The target was a DUF2087 domain-containing protein from an unclassified Sphingopyxis, possibly only one domain of the full protein.

Target sequence: MVRSGPAALFGRLSTLLRNIAPGTNRNDQVMALIAACISEGVVTKREIIAVTGLLGFKRYHVTQHLDYGVGHDRASGLWRRNRDGSYSLFA

The binder was a 74-residue minibinder.

Starting sequence: MAKKSKKEKKLEKKIKKIAKKTKEGKKVAKKLIKVLEKTGLFEEIANAVFNMGLPLNNVEQQRSLIEFLELSSR

Here is the predicted structure of the unmutated complex.
């Protein structure tokens, strides 16, 4: 049994990256991809690193930005880190 | 050792081709193949690699896929 599979997810994230690449740098791309991962239900650090790695982003770069974006609300961060180690977007 | 389609065999050959270079690569390739067989995702991943451009050209990319598949099947 497979939930929405890794191939479909890769395709959607690749499309996002292709769509934003003309107007963004790699840091912006990493931040956008992390947010997209979380919205798609890829919510743990290990999963996010694995997916973005398949898209050509290095573990340290992704980890740095994932940690950088953590906040307590929409004004202070891009996502929250939950007690169970998952990440959530602010509503 | 279930049935393998032509596409699955092609993916397996690609994974093993990269593995021939190093001892670490051989270990990663074996693990990836085992995970694909266990999860039943061999055909889906073959499709992604050959039709959607999923990169699987080096050991690190194979390792990343293993991690994602194992976490996804928890």
């Amino acid at each position: 049994m497979v939930r929405s599979g890794p191939a479909a997810l890769f395709g959607r994230l690749s499309t996002l990256l292709r769509n934003i690449a003309p107007g963004t740098n790699r840091n912006d791309q990493v931040m956008a991809l992390i947010a997209a991962c979380i919205s798609e239900g890829v919510v743990t650090k290990r999963e996010i690193i694995a997916v973005t790695g398949l898209l050509g982003f290095k573990r340290y770069h992704v980890t740095q930005h994932l940690d950088y974006g953590v906040g307590h609300d929409r004004a202070s961060g891009l996502w929250r880190r939950n007690r169970d180690g998952s990440y959530s977007l602010f509503a | 050792m279930a049935k393998k389609s032509k596409k699955e065999k092609k993916l397996e050959k690609k994974i093993k081709k990269i593995a021939k270079k190093t001892k670490e690569g051989k270990k990663v390739a074996k693990k990836l193949i085992k995970v694909l067989e266990k999860t039943g995702l061999f055909e889906e991943i073959a499709n992604a690699v050959f039709n959607m451009g999923l990169p699987l050209n080096n050991v690190e990319q194979q390792r990343s896929l293993i991690e994602f598949l194992e976490l996804s099947s928890r």

The site was mostly helical. One stretch of the target presented P6, A7, L9 and F10, and another presented A50, V51, L54 and L55, with charged R46, E47 and R59 nearby. The binder faced it with helix 3, helix 4 and the loop between them. All structures and outcomes described here were computed, and none was measured in an experiment.

## Variant 1: E44R

E44R ranked lower than the starting design. In binder helix 3, E44 had rested against target G5, P6 and A7 and hydrogen-bonded to the A7 backbone. An arginine side chain cannot accept that bond, a possible reason for the loss, although the variant could not be placed reliably.

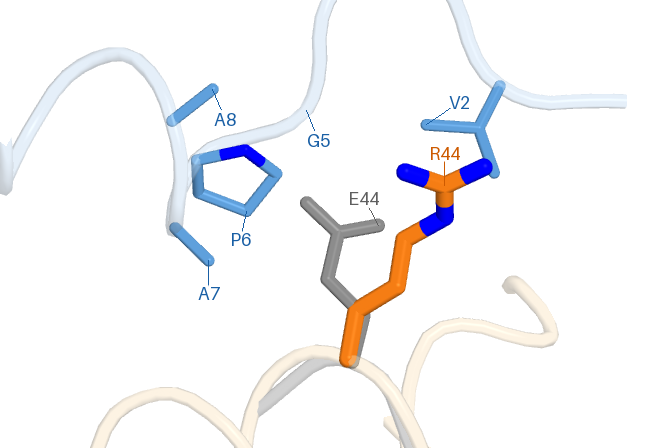
E44R overlaid on the earlier pose near target G5, P6 and A7, with the old side chain gray, the new one orange and target residues blue. Here and below, any dashes link polar atoms that lie close in one sampled model; the text counts only contacts that most of the models share.

## Variant 2: L41A

L41A left the ranking essentially unchanged and was not kept. The leucine in binder helix 3 had touched target P6. Its bulk seemed dispensable, but the binding geometry with alanine was uncertain.

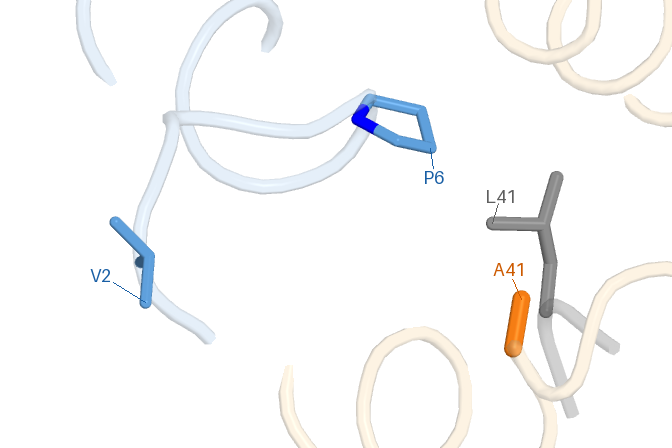
L41A beside target V2 and P6.

## Variant 3: L54R/E67I

L54R/E67I was a predicted loss. Binder L54, in the loop, had contacted target F10, while E67, in helix 4, had contacted target A50. No dependable pose emerged, and the effects of the two substitutions could not be separated.

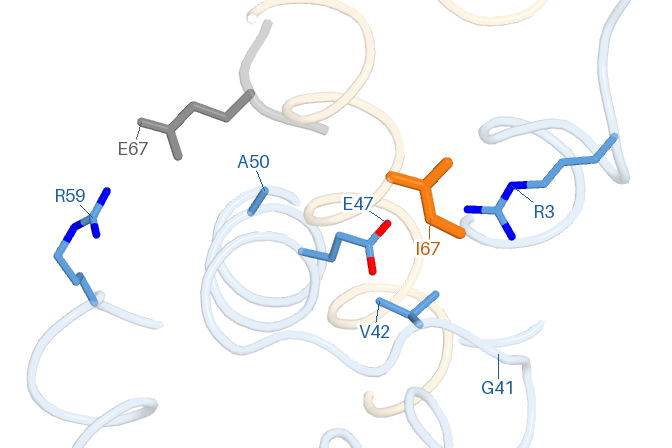
E67I overlaid on the earlier pose near target E47, A50 and R59.

## Variant 4: E44K/L65F

E44K/L65F was computed to be unfavorable, so the starting sequence remained the working design. Lysine, like arginine, could not replace binder E44 as an acceptor for the target A7 backbone, and phenylalanine enlarged a helix 4 side chain that had met target L54. Either might have hurt, and the pose was too uncertain to tell.

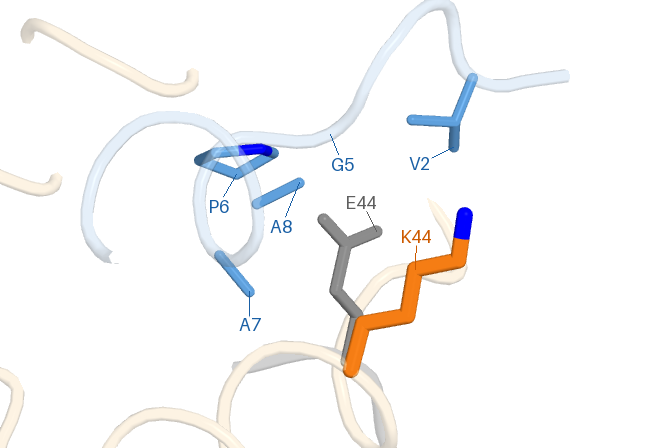
E44K overlaid on the earlier pose near target G5, P6 and A7.

## Variant 5: E67V

E67V gave a large predicted gain and became the working design. Where glutamate had touched only target A50, valine lay against R46, E47 and A50. Along helix 4, binder E70 gained a salt bridge to target R46 and binder L71 reached target V42, although binder L65 left target L54. Replacing a carboxylate near target E47 with a compact nonpolar group probably let the helix settle more closely.

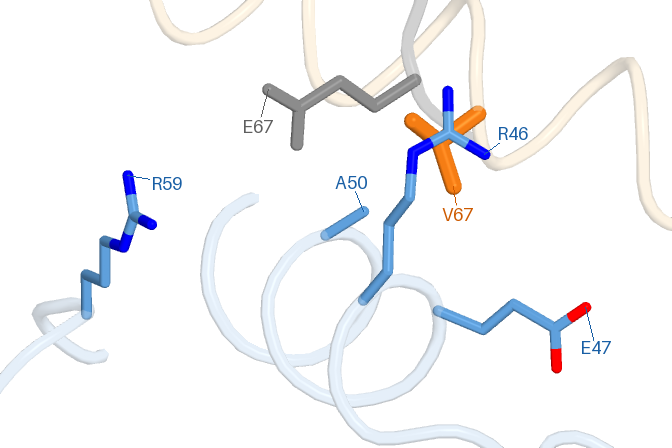
E67V with target R46, E47, A50 and R59.

## Variant 6: L71E

L71E ranked below the working design. This helix 4 position still touched target V42 and E47, but now put a negative charge close to E47. Repulsion, along with a poorer match to nonpolar V42, was the likely cost.

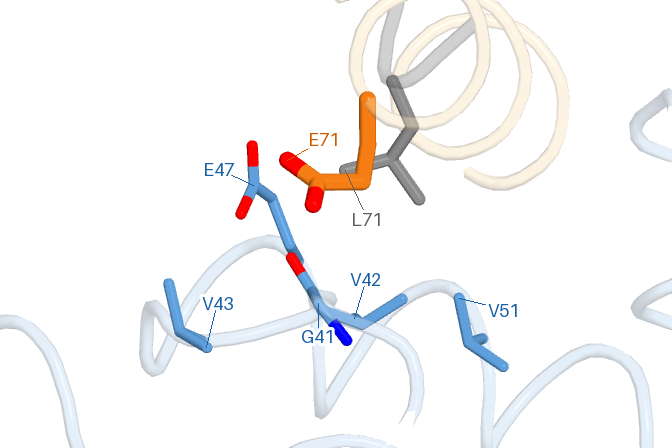
L71E near target V42, E47 and V51.

## Variant 7: M52T

M52T was computed to be strongly unfavorable. The methionine in binder helix 3 had reached target A7. Threonine is shorter, more polar and less suited to a helix, but without a trustworthy pose these remained only possible explanations.

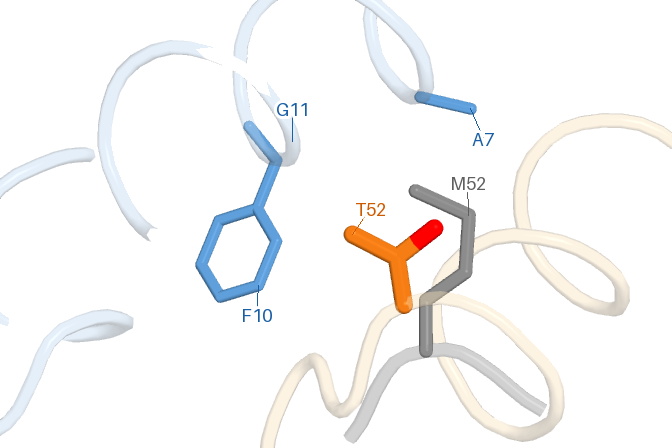
M52T with target A7, F10 and G11.

## Variant 8: A48M/S64N

A48M/S64N ranked higher, and both substitutions were carried forward. In helix 3, alanine had touched only target A7, whereas M48 spanned P6, A7 and F10. In helix 4, N64 kept the contacts that serine had by then made with target A50 and L54.

Elsewhere, binder M52 gained target F10 and binder L54 gained target L54, while binder P55 and F68 lost F10 and binder E44 lost target G5. Fuller coverage of the nonpolar patch by methionine was a plausible benefit, but neither substitution was tested alone.

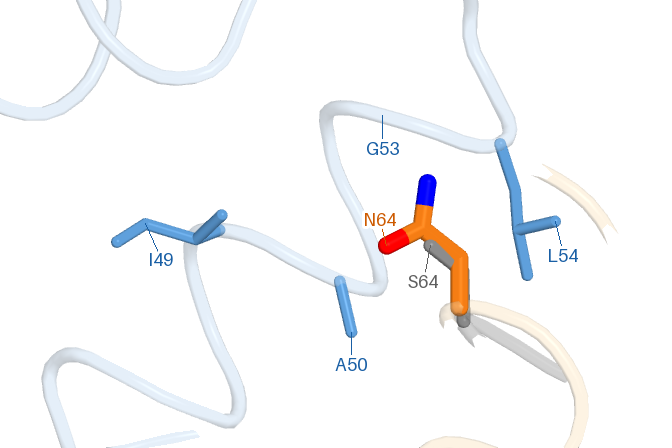
S64N near target A50, G53 and L54.

## Variant 9: L54H/E70R

L54H/E70R produced a large predicted loss. Binder L54 had bridged target F10 and L54, and binder E70 had paired with target R46. Neither replacement held a consistent contact. Binder Q61 gained a hydrogen bond to the target G53 backbone, but binder M48 lost target P6 and A7, and M52 also lost A7. The more polar loop residue and the charge reversal could both have contributed.

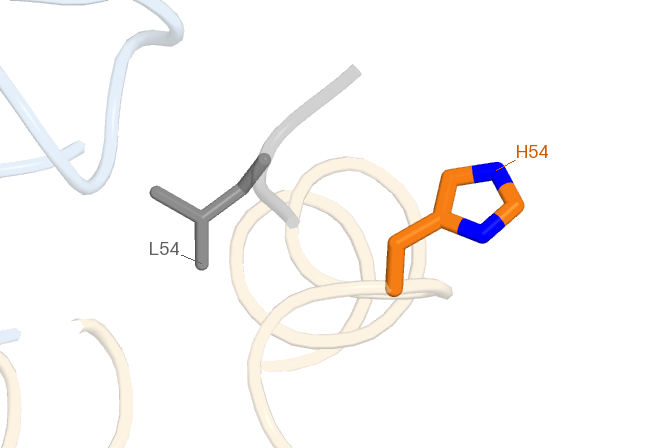
L54H with the old binder overlaid on the new pose and no target residue close enough to draw.

## Variant 10: M52E

M52E ranked lower. Methionine had covered target A7 and F10, while glutamate only grazed F10, and binder F68 lost target V51. A carboxylate seemed a poor partner for these methyl and aromatic surfaces.

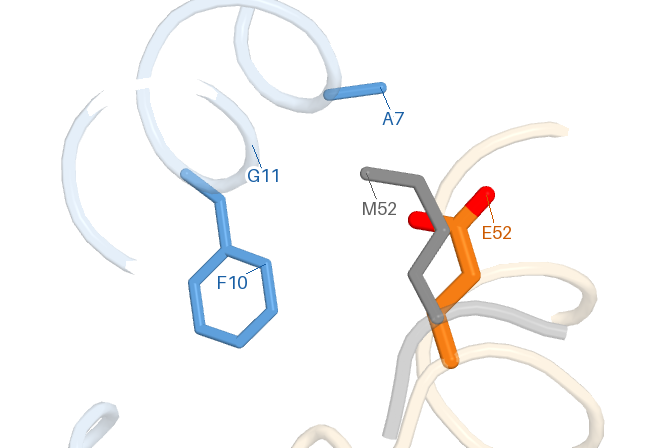
M52E beside target A7, F10 and G11.

## Variant 11: L41M

L41M was computed to be roughly neutral, and the working design kept leucine. Both side chains touched target P6. Together with the alanine result, this suggested that binder position 41 tolerated nonpolar residues of different sizes.

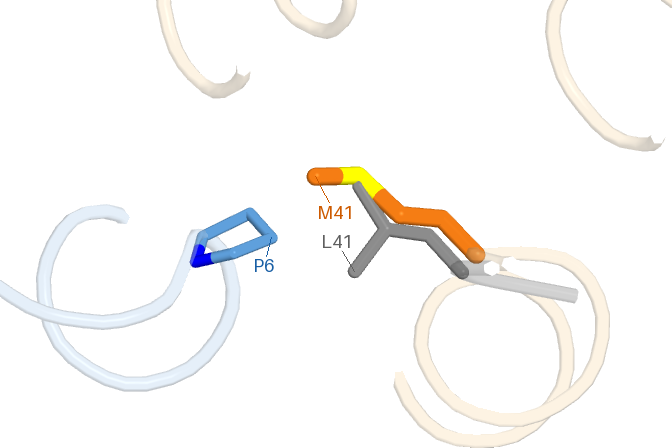
L41M beside target P6.

## Variant 12: L54R

L54R on its own ranked far lower. The loop leucine had nestled against target F10 and L54, and with arginine the binder had no well-defined placement. Charge probably suited this hydrophobic surface poorly, a reading consistent with both earlier variants that removed this leucine.

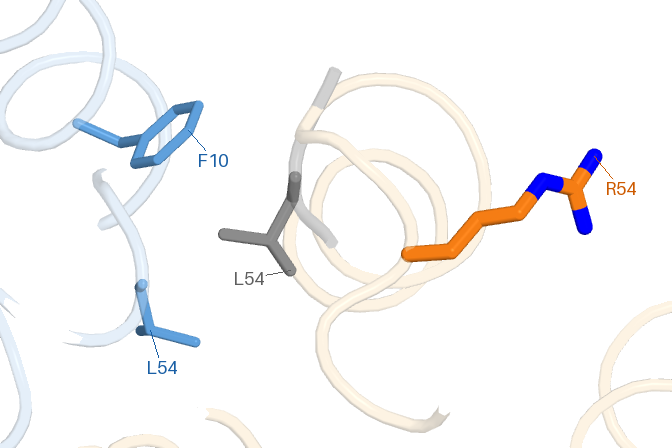
L54R overlaid on the earlier pose near target F10 and L54.

## Variant 13: M52K

M52K was a predicted loss. Like glutamate, lysine gave up target A7 and only brushed F10. Since either charge was unfavorable, binder position 52 appeared to need a side chain that stayed nonpolar to its tip.

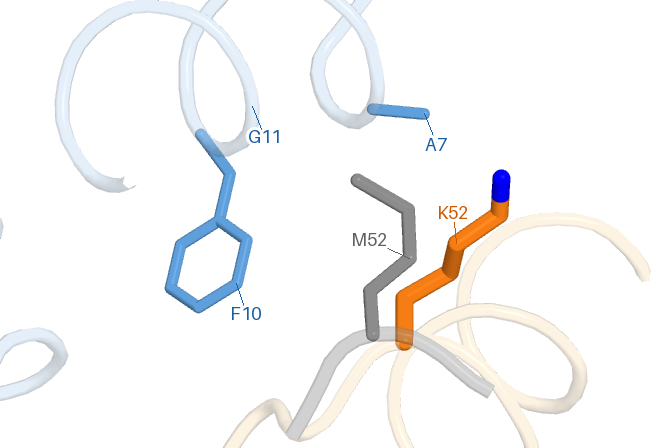
M52K near target A7, F10 and G11.

## Variant 14: S72V

S72V was computed to be favorable and joined the working design. Both residues, near the end of binder helix 4, touched target P6, and the only change elsewhere was that binder F68 lost target V51. The contacts alone did not explain the gain, though valine may have offered the proline ring a better nonpolar surface.

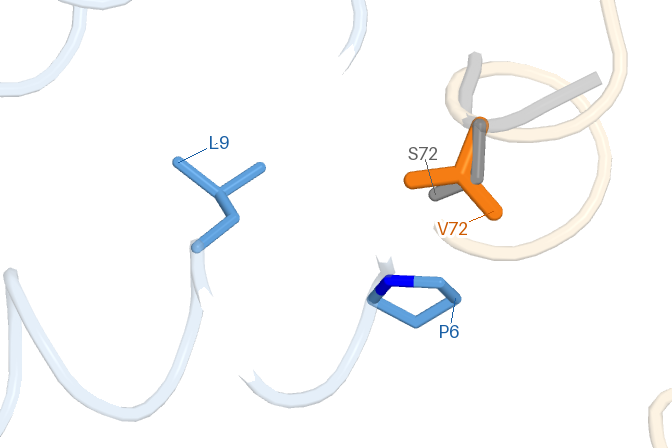
S72V with target P6 and L9.

## Variant 15: M52I/V72S

M52I/V72S ranked far below the working design. Binder I52 kept target F10 but lost A7, S72 still touched target P6, and binder F68 regained target V51. Restoring serine undid the previous gain. The size of the loss suggested that isoleucine added a cost of its own, perhaps because it lacked methionine's reach.

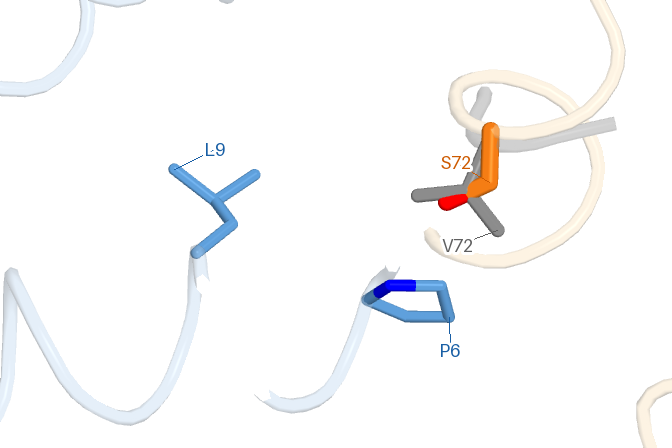
V72S beside target P6 and L9.

## Variant 16: P55L

P55L brought a predicted gain and was kept. The loop proline had touched target L54. Leucine contacted both target L54 and L55 and formed a backbone-to-backbone hydrogen bond with target L54. Replacing proline frees a backbone NH and relaxes the loop's geometry, which may have helped alongside the wider nonpolar contact.

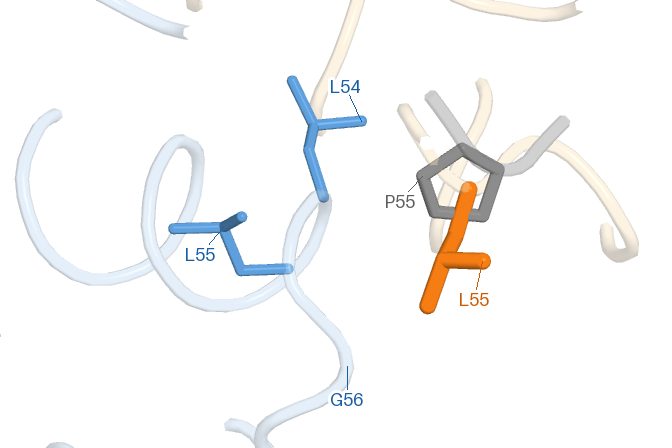
P55L with target L54, L55 and G56.

## Variant 17: E44D/L65M

E44D/L65M made little difference to the ranking and was not adopted. The shorter binder D44 lost the hydrogen bond to target A7 and scarcely reached P6. Binder M65 kept the contact with target L54, while binder L55 lost target L55. Unless methionine compensated, the hydrogen bond was not essential here, so the earlier losses at position 44 may have owed more to positive charge.

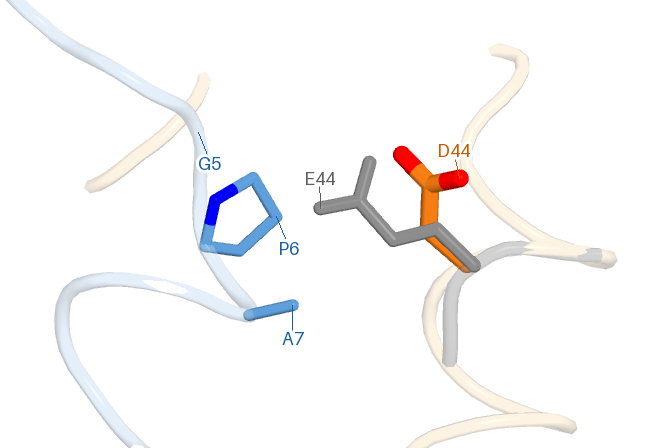
E44D near target G5, P6 and A7.

## The final design

The best design carried A48M/P55L/S64N/E67V/S72V. It ranked far higher than the start, and its interface was predicted with confidence.

Final sequence: MAKKSKKEKKLEKKIKKIAKKTKEGKKVAKKLIKVLEKTGLFEEIANMVFNMGLLLNNVEQQRNLIVFLELVSR

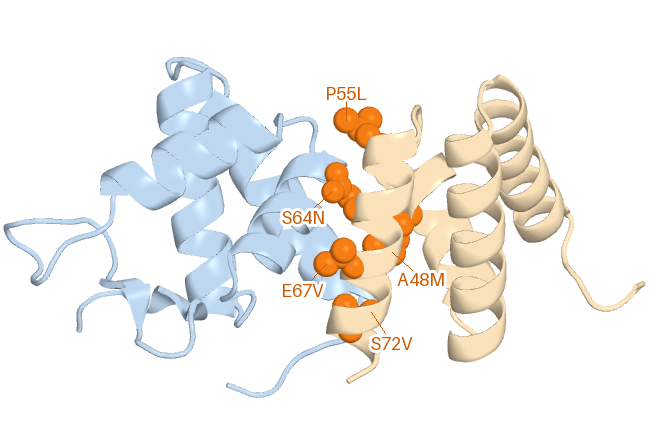
The final complex, with the target pale blue, the binder pale orange and side chains that differ from the start as orange spheres.

## What the predictions favored

The predictions favored broad nonpolar coverage of target P6, A7, F10 and L54. In binder helix 3, this meant long, flexible methionines at 48 and 52, although M48 was only tested together with N64. In the loop, it meant leucine at 54 to span target F10 and L54, and leucine at 55 for packing and a backbone hydrogen bond.

In binder helix 4, compact valines were preferred at 67, against target R46, E47 and A50, and at 72, against target P6. Binder L65, F68 and L71 supplied further hydrophobic contact. Modelled salt bridges joined binder E60, E70 and R74 to target R59, R46 and E47, respectively, though none was tested in isolation.

Binder position 41 tolerated the nonpolar replacements tried. The predictions argued against positive charge at 44, charged or shorter branched residues at 52, polar or charged residues at 54, and an acid at 71 beside target E47.